# Nanobody substitutions against a Bacillaceae SCP2 domain-containing protein

The target was an SCP2 domain-containing protein from Bacillaceae.

Target sequence: MTEIGEIFQRIGGKLKADPSLTKGLAAVYQFQFHDDGSVFQLILNGENSRIEKKEAESPQCTLVMTKEDFIRMTEGNLNGTKAFMSGRLKIKGDMGLALKLQDLFASFRKAANG

Starting nanobody, numbered sequentially: QLQLVESGGGLVQAGGSLRLSCTASGFADAMGWFRQGPGKEREFVASIFRALGKLYYADSVKGRFTISRDNAKNTLYLQMNSLKSEDTAVYYCAAVGKDYSDGGEYHIYWGKGTRVTVSS

All structures and binding outcomes here were predicted computationally, and none was measured.

## 1. Lys54Arg

Lys54Arg was predicted to be favorable and became the baseline, the design used for the next mutant. The lysine had only grazed target Leu99 and Asp103. Arginine hydrogen-bonded to the Leu99 backbone and formed a salt bridge with Asp103. Both side chains are positive, so the gain probably came from arginine's reach and broader hydrogen-bonding group.

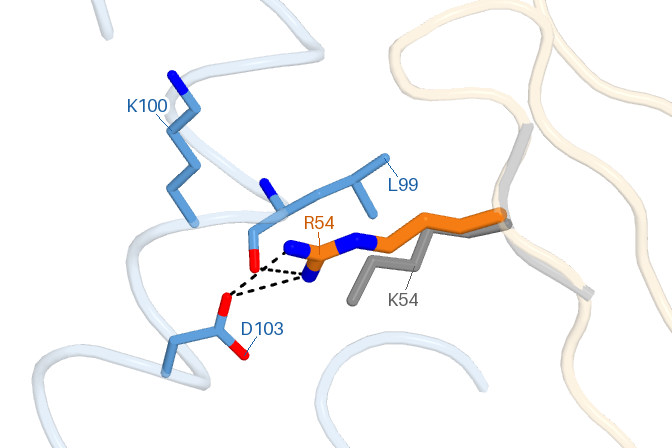
Lys54Arg, with the old side chain gray, the new one orange, and target Leu99, Lys100 and Asp103 blue. The close-ups each come from a single predicted structure, whose polar contacts are dashed; the text follows the consensus of the predictions, so the two can differ.

## 2. Phe49Asp + Gly103Leu

With Phe49Asp + Gly103Leu, the complex was expected to form far less readily, so the baseline stayed. Binder Phe49 had covered target Thr81, Phe84, Met85, Met95 and Leu99, while binder Gly103 just brushed target Lys92. The mutant could not be placed reliably. A carboxylate against that greasy patch was a plausible cause, but neither substitution was tested alone.

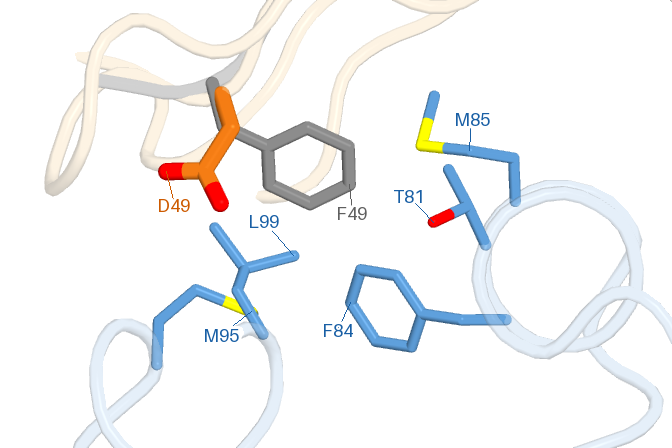
Phe49Asp laid onto the earlier pose, with target Thr81, Phe84, Met85, Met95 and Leu99.

## 3. Ala30Val + Gly32Leu

The computed verdict on Ala30Val + Gly32Leu was a severely impaired binder, and both were dropped. Binder Ala30 had made no consistent contact, and Gly32 had lightly touched the target's Met85. No dependable binding mode emerged. The larger side chains may have crowded Met85 or distorted the binder's loop, though their effects could not be separated.

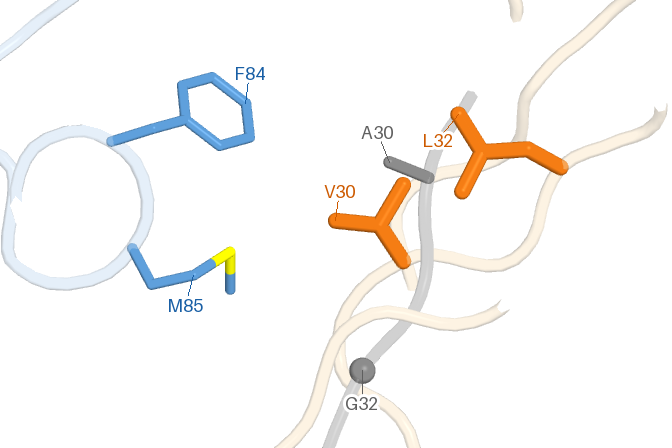
Ala30Val + Gly32Leu, with target Phe84 and Met85.

## 4. Phe49Met

The complex bearing Phe49Met was modelled as about as tight as the baseline, which kept Phe49. The pose changed, however: methionine lay against target Lys82, Met85 and Ser86, sharing only Met85 with the ring's old partners. The tie therefore did not show that methionine could do the same job.

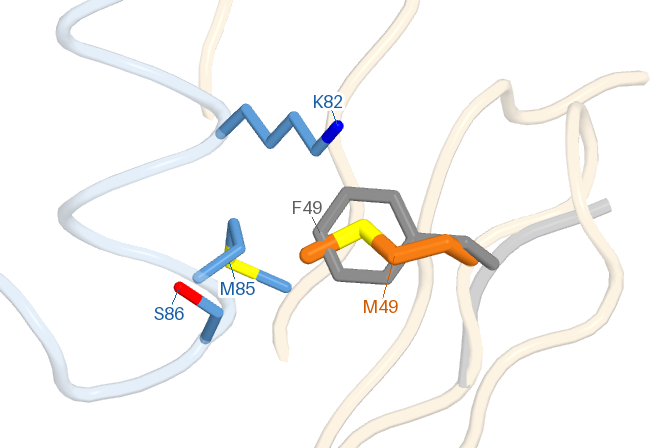
Phe49Met, with the old binder laid onto the new pose beside target Lys82, Met85 and Ser86.

## 5. Lys98Thr

The Lys98Thr mutant roughly kept the baseline's predicted strength and was not adopted. A faint contact with target Gly93 disappeared, while binder Phe44 picked up target Thr81. The lysine apparently contributed little in this background.

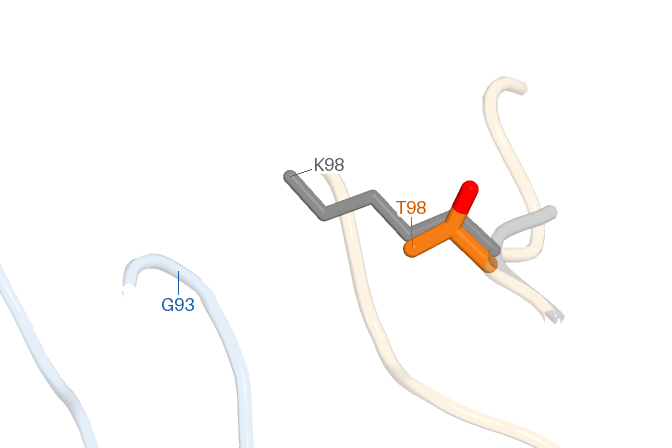
Lys98Thr, with target Gly93.

## 6. Tyr56Trp

Once Tyr56Trp was introduced, the nanobody became a much weaker predicted binder, so tyrosine stayed. It had rested against target Thr81 and Leu99, both in helices, whereas the mutant found no convincing pose. The larger indole may not have fitted against that relatively rigid surface.

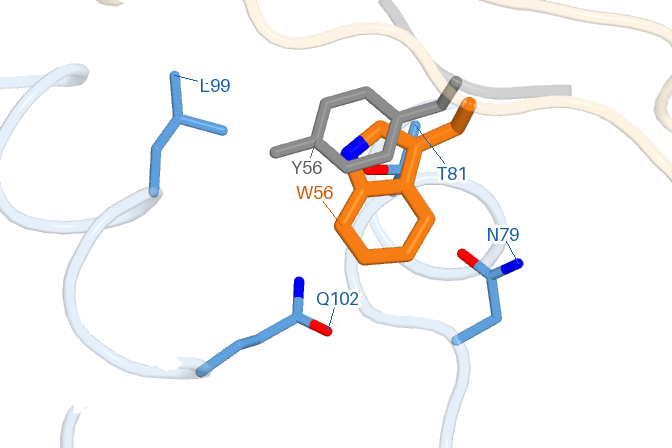
Tyr56Trp, with target Asn79, Thr81, Leu99 and Gln102.

## 7. Glu105Ile

Glu105Ile was computed to be favorable and was carried forward. Glutamate had lain against Lys90 and Lys92 on a target strand, forming a salt bridge with Lys90. Isoleucine kept only the Lys92 contact, so the contacts alone did not explain the gain. Possibly the salt bridge was worth little, and a beta-branched residue better suited an extended backbone beside the strand.

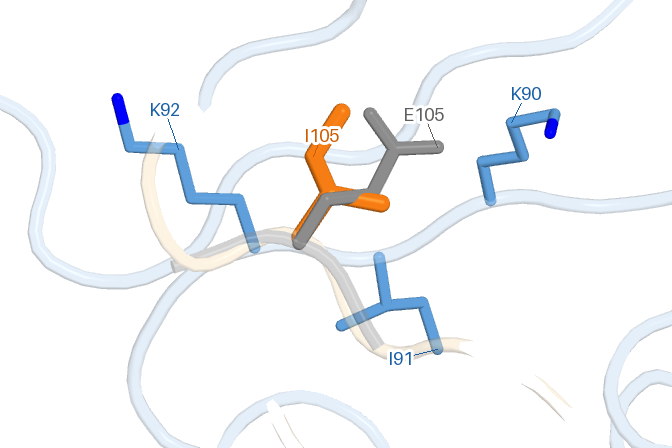
Glu105Ile, with target Lys90, Ile91 and Lys92.

## 8. Tyr106Met

With Tyr106Met, the complex was predicted to form much less readily, and the mutant was discarded. Tyrosine had nestled against target Phe84, Ile91 and Met95, paired backbone to backbone with Ile91, and hydrogen-bonded to the Gly93 backbone. Methionine left the pose uncertain. It could in principle make the same backbone pairing, which suggested that the ring held this segment in place.

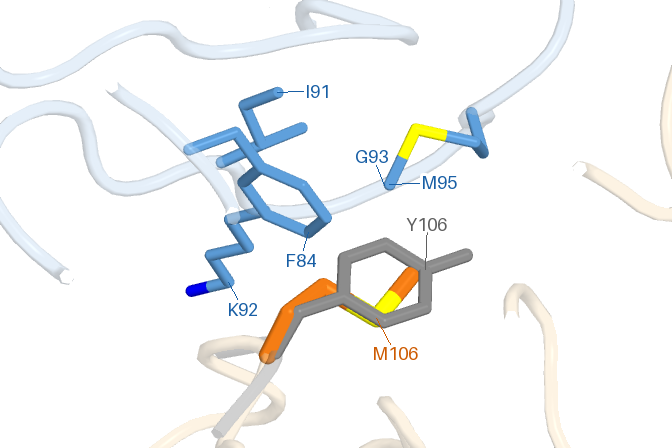
Tyr106Met, with target Phe84, Ile91, Lys92, Gly93 and Met95.

## 9. Gly53Asn

The predicted verdict on Gly53Asn was an improved binder, and it became the baseline. Neither residue made lasting contact with the target, but neighboring binder Arg54 gained packing against target Leu99. The benefit may have been indirect, through a less flexible loop.

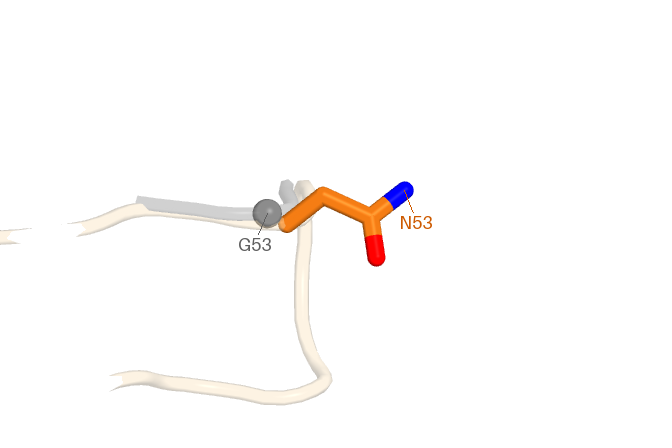
Gly53Asn, with no target residue near enough to draw.

## 10. Ala51Leu

The complex bearing Ala51Leu was modelled as far looser than the baseline, so alanine remained. Its methyl group had sat against target Met95, and with leucine the binder had no trustworthy placement. The likely explanation was a snug contact with no room for extra bulk.

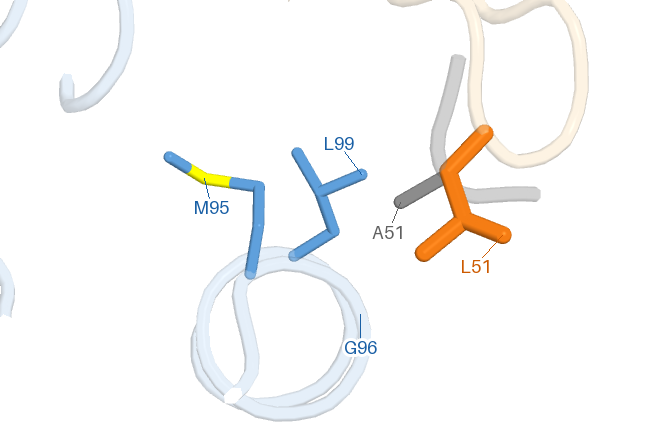
Ala51Leu, with target Met95, Gly96 and Leu99.

## 11. Arg54Leu

The Arg54Leu mutant lost a great deal of predicted strength and was rejected. Leucine still leaned on target Leu99 but could not form the salt bridge with Asp103, and binder Leu52 lost target Gly96. Hydrophobic contact alone seemed insufficient at this position.

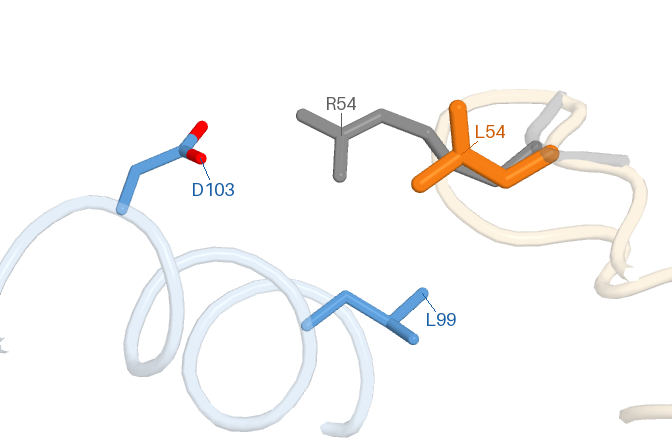
Arg54Leu, with target Leu99 and Asp103.

## 12. Arg54Lys + Ile105Tyr

Once Arg54Lys + Ile105Tyr was introduced, predicted binding weakened, and neither was kept. Lysine retained target Leu99 but missed the Asp103 salt bridge, and binder Leu52 again lost target Gly96. Binder Ile105 had contacted target Lys90 in this baseline; tyrosine spread across Val64, Lys90, Ile91 and Lys92. Binder Gly103 also gained a backbone hydrogen bond to target Lys92. Losing arginine plausibly outweighed these additions, in line with the first mutant, but the tyrosine's own effect was not isolated.

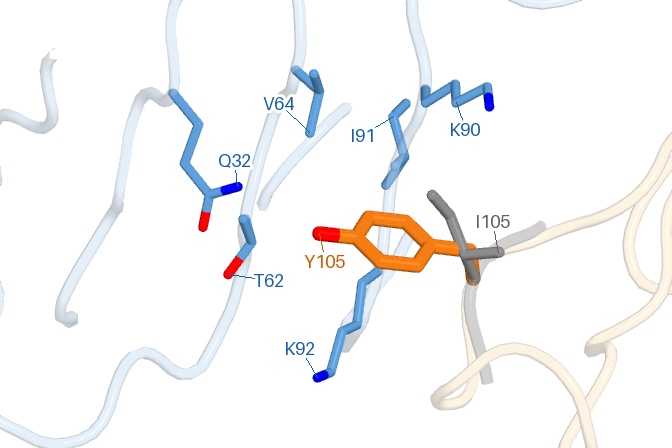
Ile105Tyr, with target Gln32, Thr62, Val64, Lys90, Ile91 and Lys92.

## 13. Leu52Met

Leu52Met was predicted to be unfavorable, leaving the baseline unchanged. Leucine had covered Gly96, Leu99 and Lys100 on a target helix. Methionine missed Gly96, and binder Arg54 lost its packing on target Leu99. New contacts, a backbone hydrogen bond from binder Gly103 to target Lys92 and binder Tyr106 against target Gly93, apparently did not compensate. Leucine's branched tip probably fitted the helix better.

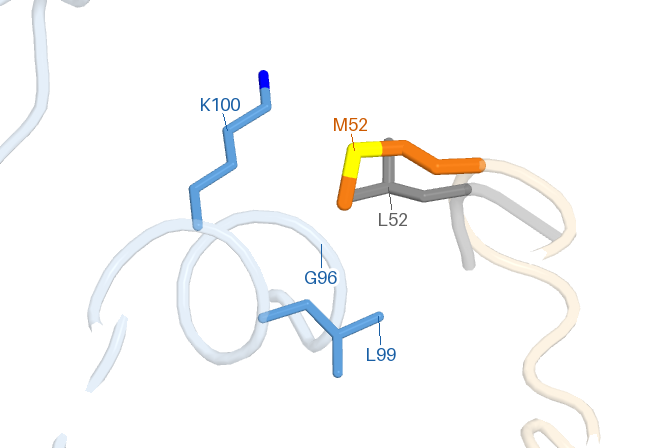
Leu52Met, with target Gly96, Leu99 and Lys100.

## 14. Gly97Arg

With Gly97Arg, the complex was expected to form more readily, and the substitution was retained. Neither residue engaged the target consistently, but adjacent binder Lys98 now pressed against Gly93 in a target loop and hydrogen-bonded to its backbone. Replacing glycine may have steadied the binder's loop and positioned that lysine.

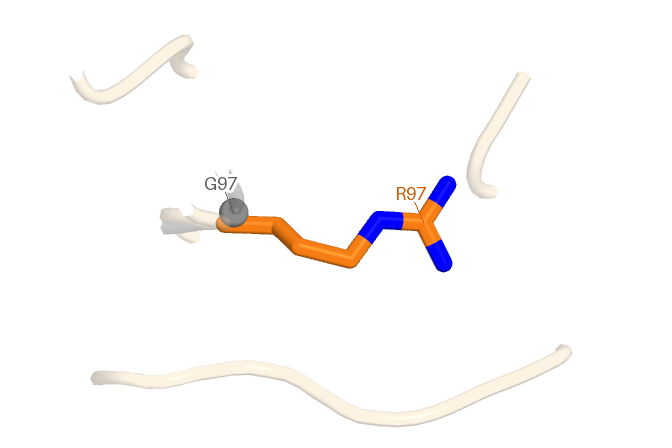
Gly97Arg, with no target residue close enough to show.

## 15. Leu52Gly

The computed verdict on Leu52Gly was a greatly impaired binder, so leucine stayed. Removing the side chain erased its contacts with target Gly96, Leu99 and Lys100, and binder Ala51 lost target Met95. Leucine seemed both to grip the helix and to support its neighbor.

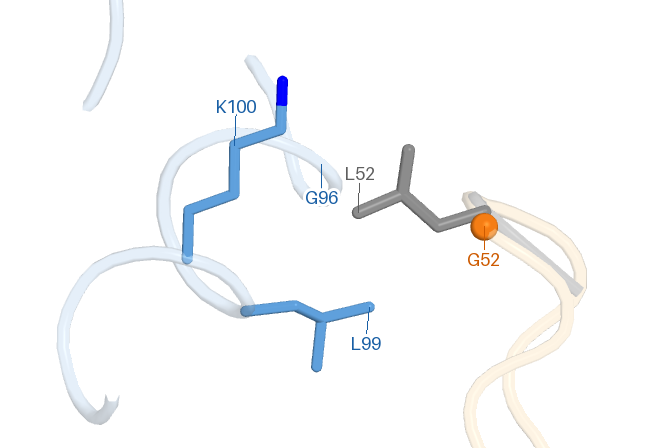
Leu52Gly, with target Gly96, Leu99 and Lys100.

## 16. Leu55Ile + Val96Ala

The complex bearing Leu55Ile + Val96Ala was modelled as tighter than the baseline, and both were kept. Binder position 55 had no persistent target contact either way. Valine had touched target Phe84 and Met85, and alanine kept only Phe84. Meanwhile, binder Ile108 gained target Phe84, and binder Trp110 gained target Ser86. The smaller residue may have let those side chains settle closer, but neither substitution could be credited alone.

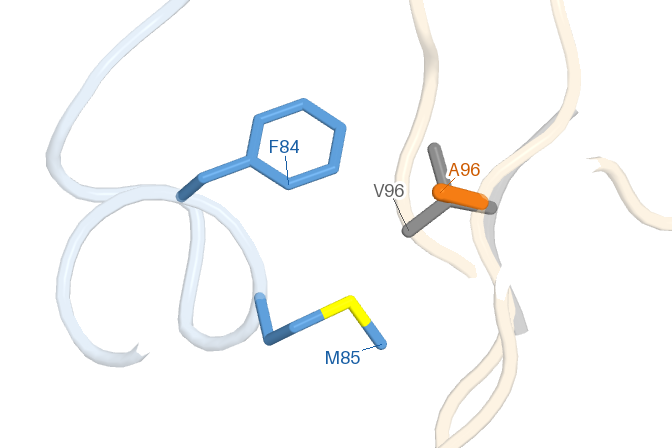
Val96Ala, with target Phe84 and Met85.

## The best design and what the predictions favored

The best design carried Gly53Asn + Lys54Arg + Leu55Ile + Val96Ala + Gly97Arg + Glu105Ile. It was predicted to bind far better than the start, with a confidently modelled interface.

Final sequence: QLQLVESGGGLVQAGGSLRLSCTASGFADAMGWFRQGPGKEREFVASIFRALNRIYYADSVKGRFTISRDNAKNTLYLQMNSLKSEDTAVYYCAAARKDYSDGGIYHIYWGKGTRVTVSS

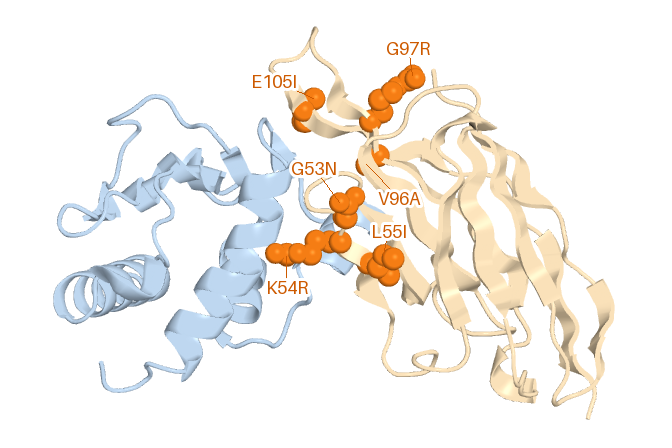
The final complex, with the target pale blue, the binder pale orange and side chains that differ from the start as orange spheres.

The predictions favored close hydrophobic cover of the target's helical patch around Phe84, Met85, Met95 and Leu99. On the binder, aromatic Phe49, Tyr56 and Tyr106 supplied much of it, supported by Phe34, Phe44, Ile108 and Trp110. Position 51 suited a small alanine, and position 52 a branched leucine.

The favored polar anchors were binder Arg54 opposite target Asp103, and backbone pairing from binder Tyr106 and Gly104 to target Ile91 and Gly93. In the binder's loops, isoleucine was preferred to glutamate at 105, and Asn53 and Arg97 were preferred to glycine despite making no steady contact. Ile55 and Ala96 were favored as a pair.

The predictions argued against extra bulk at binder positions 51 and 56, losing the ring at 106, methionine or glycine at 52, and lysine or leucine at 54. Aspartate at 49 and larger residues at 30, 32 and 103 also looked best avoided, though that evidence came only from double mutants.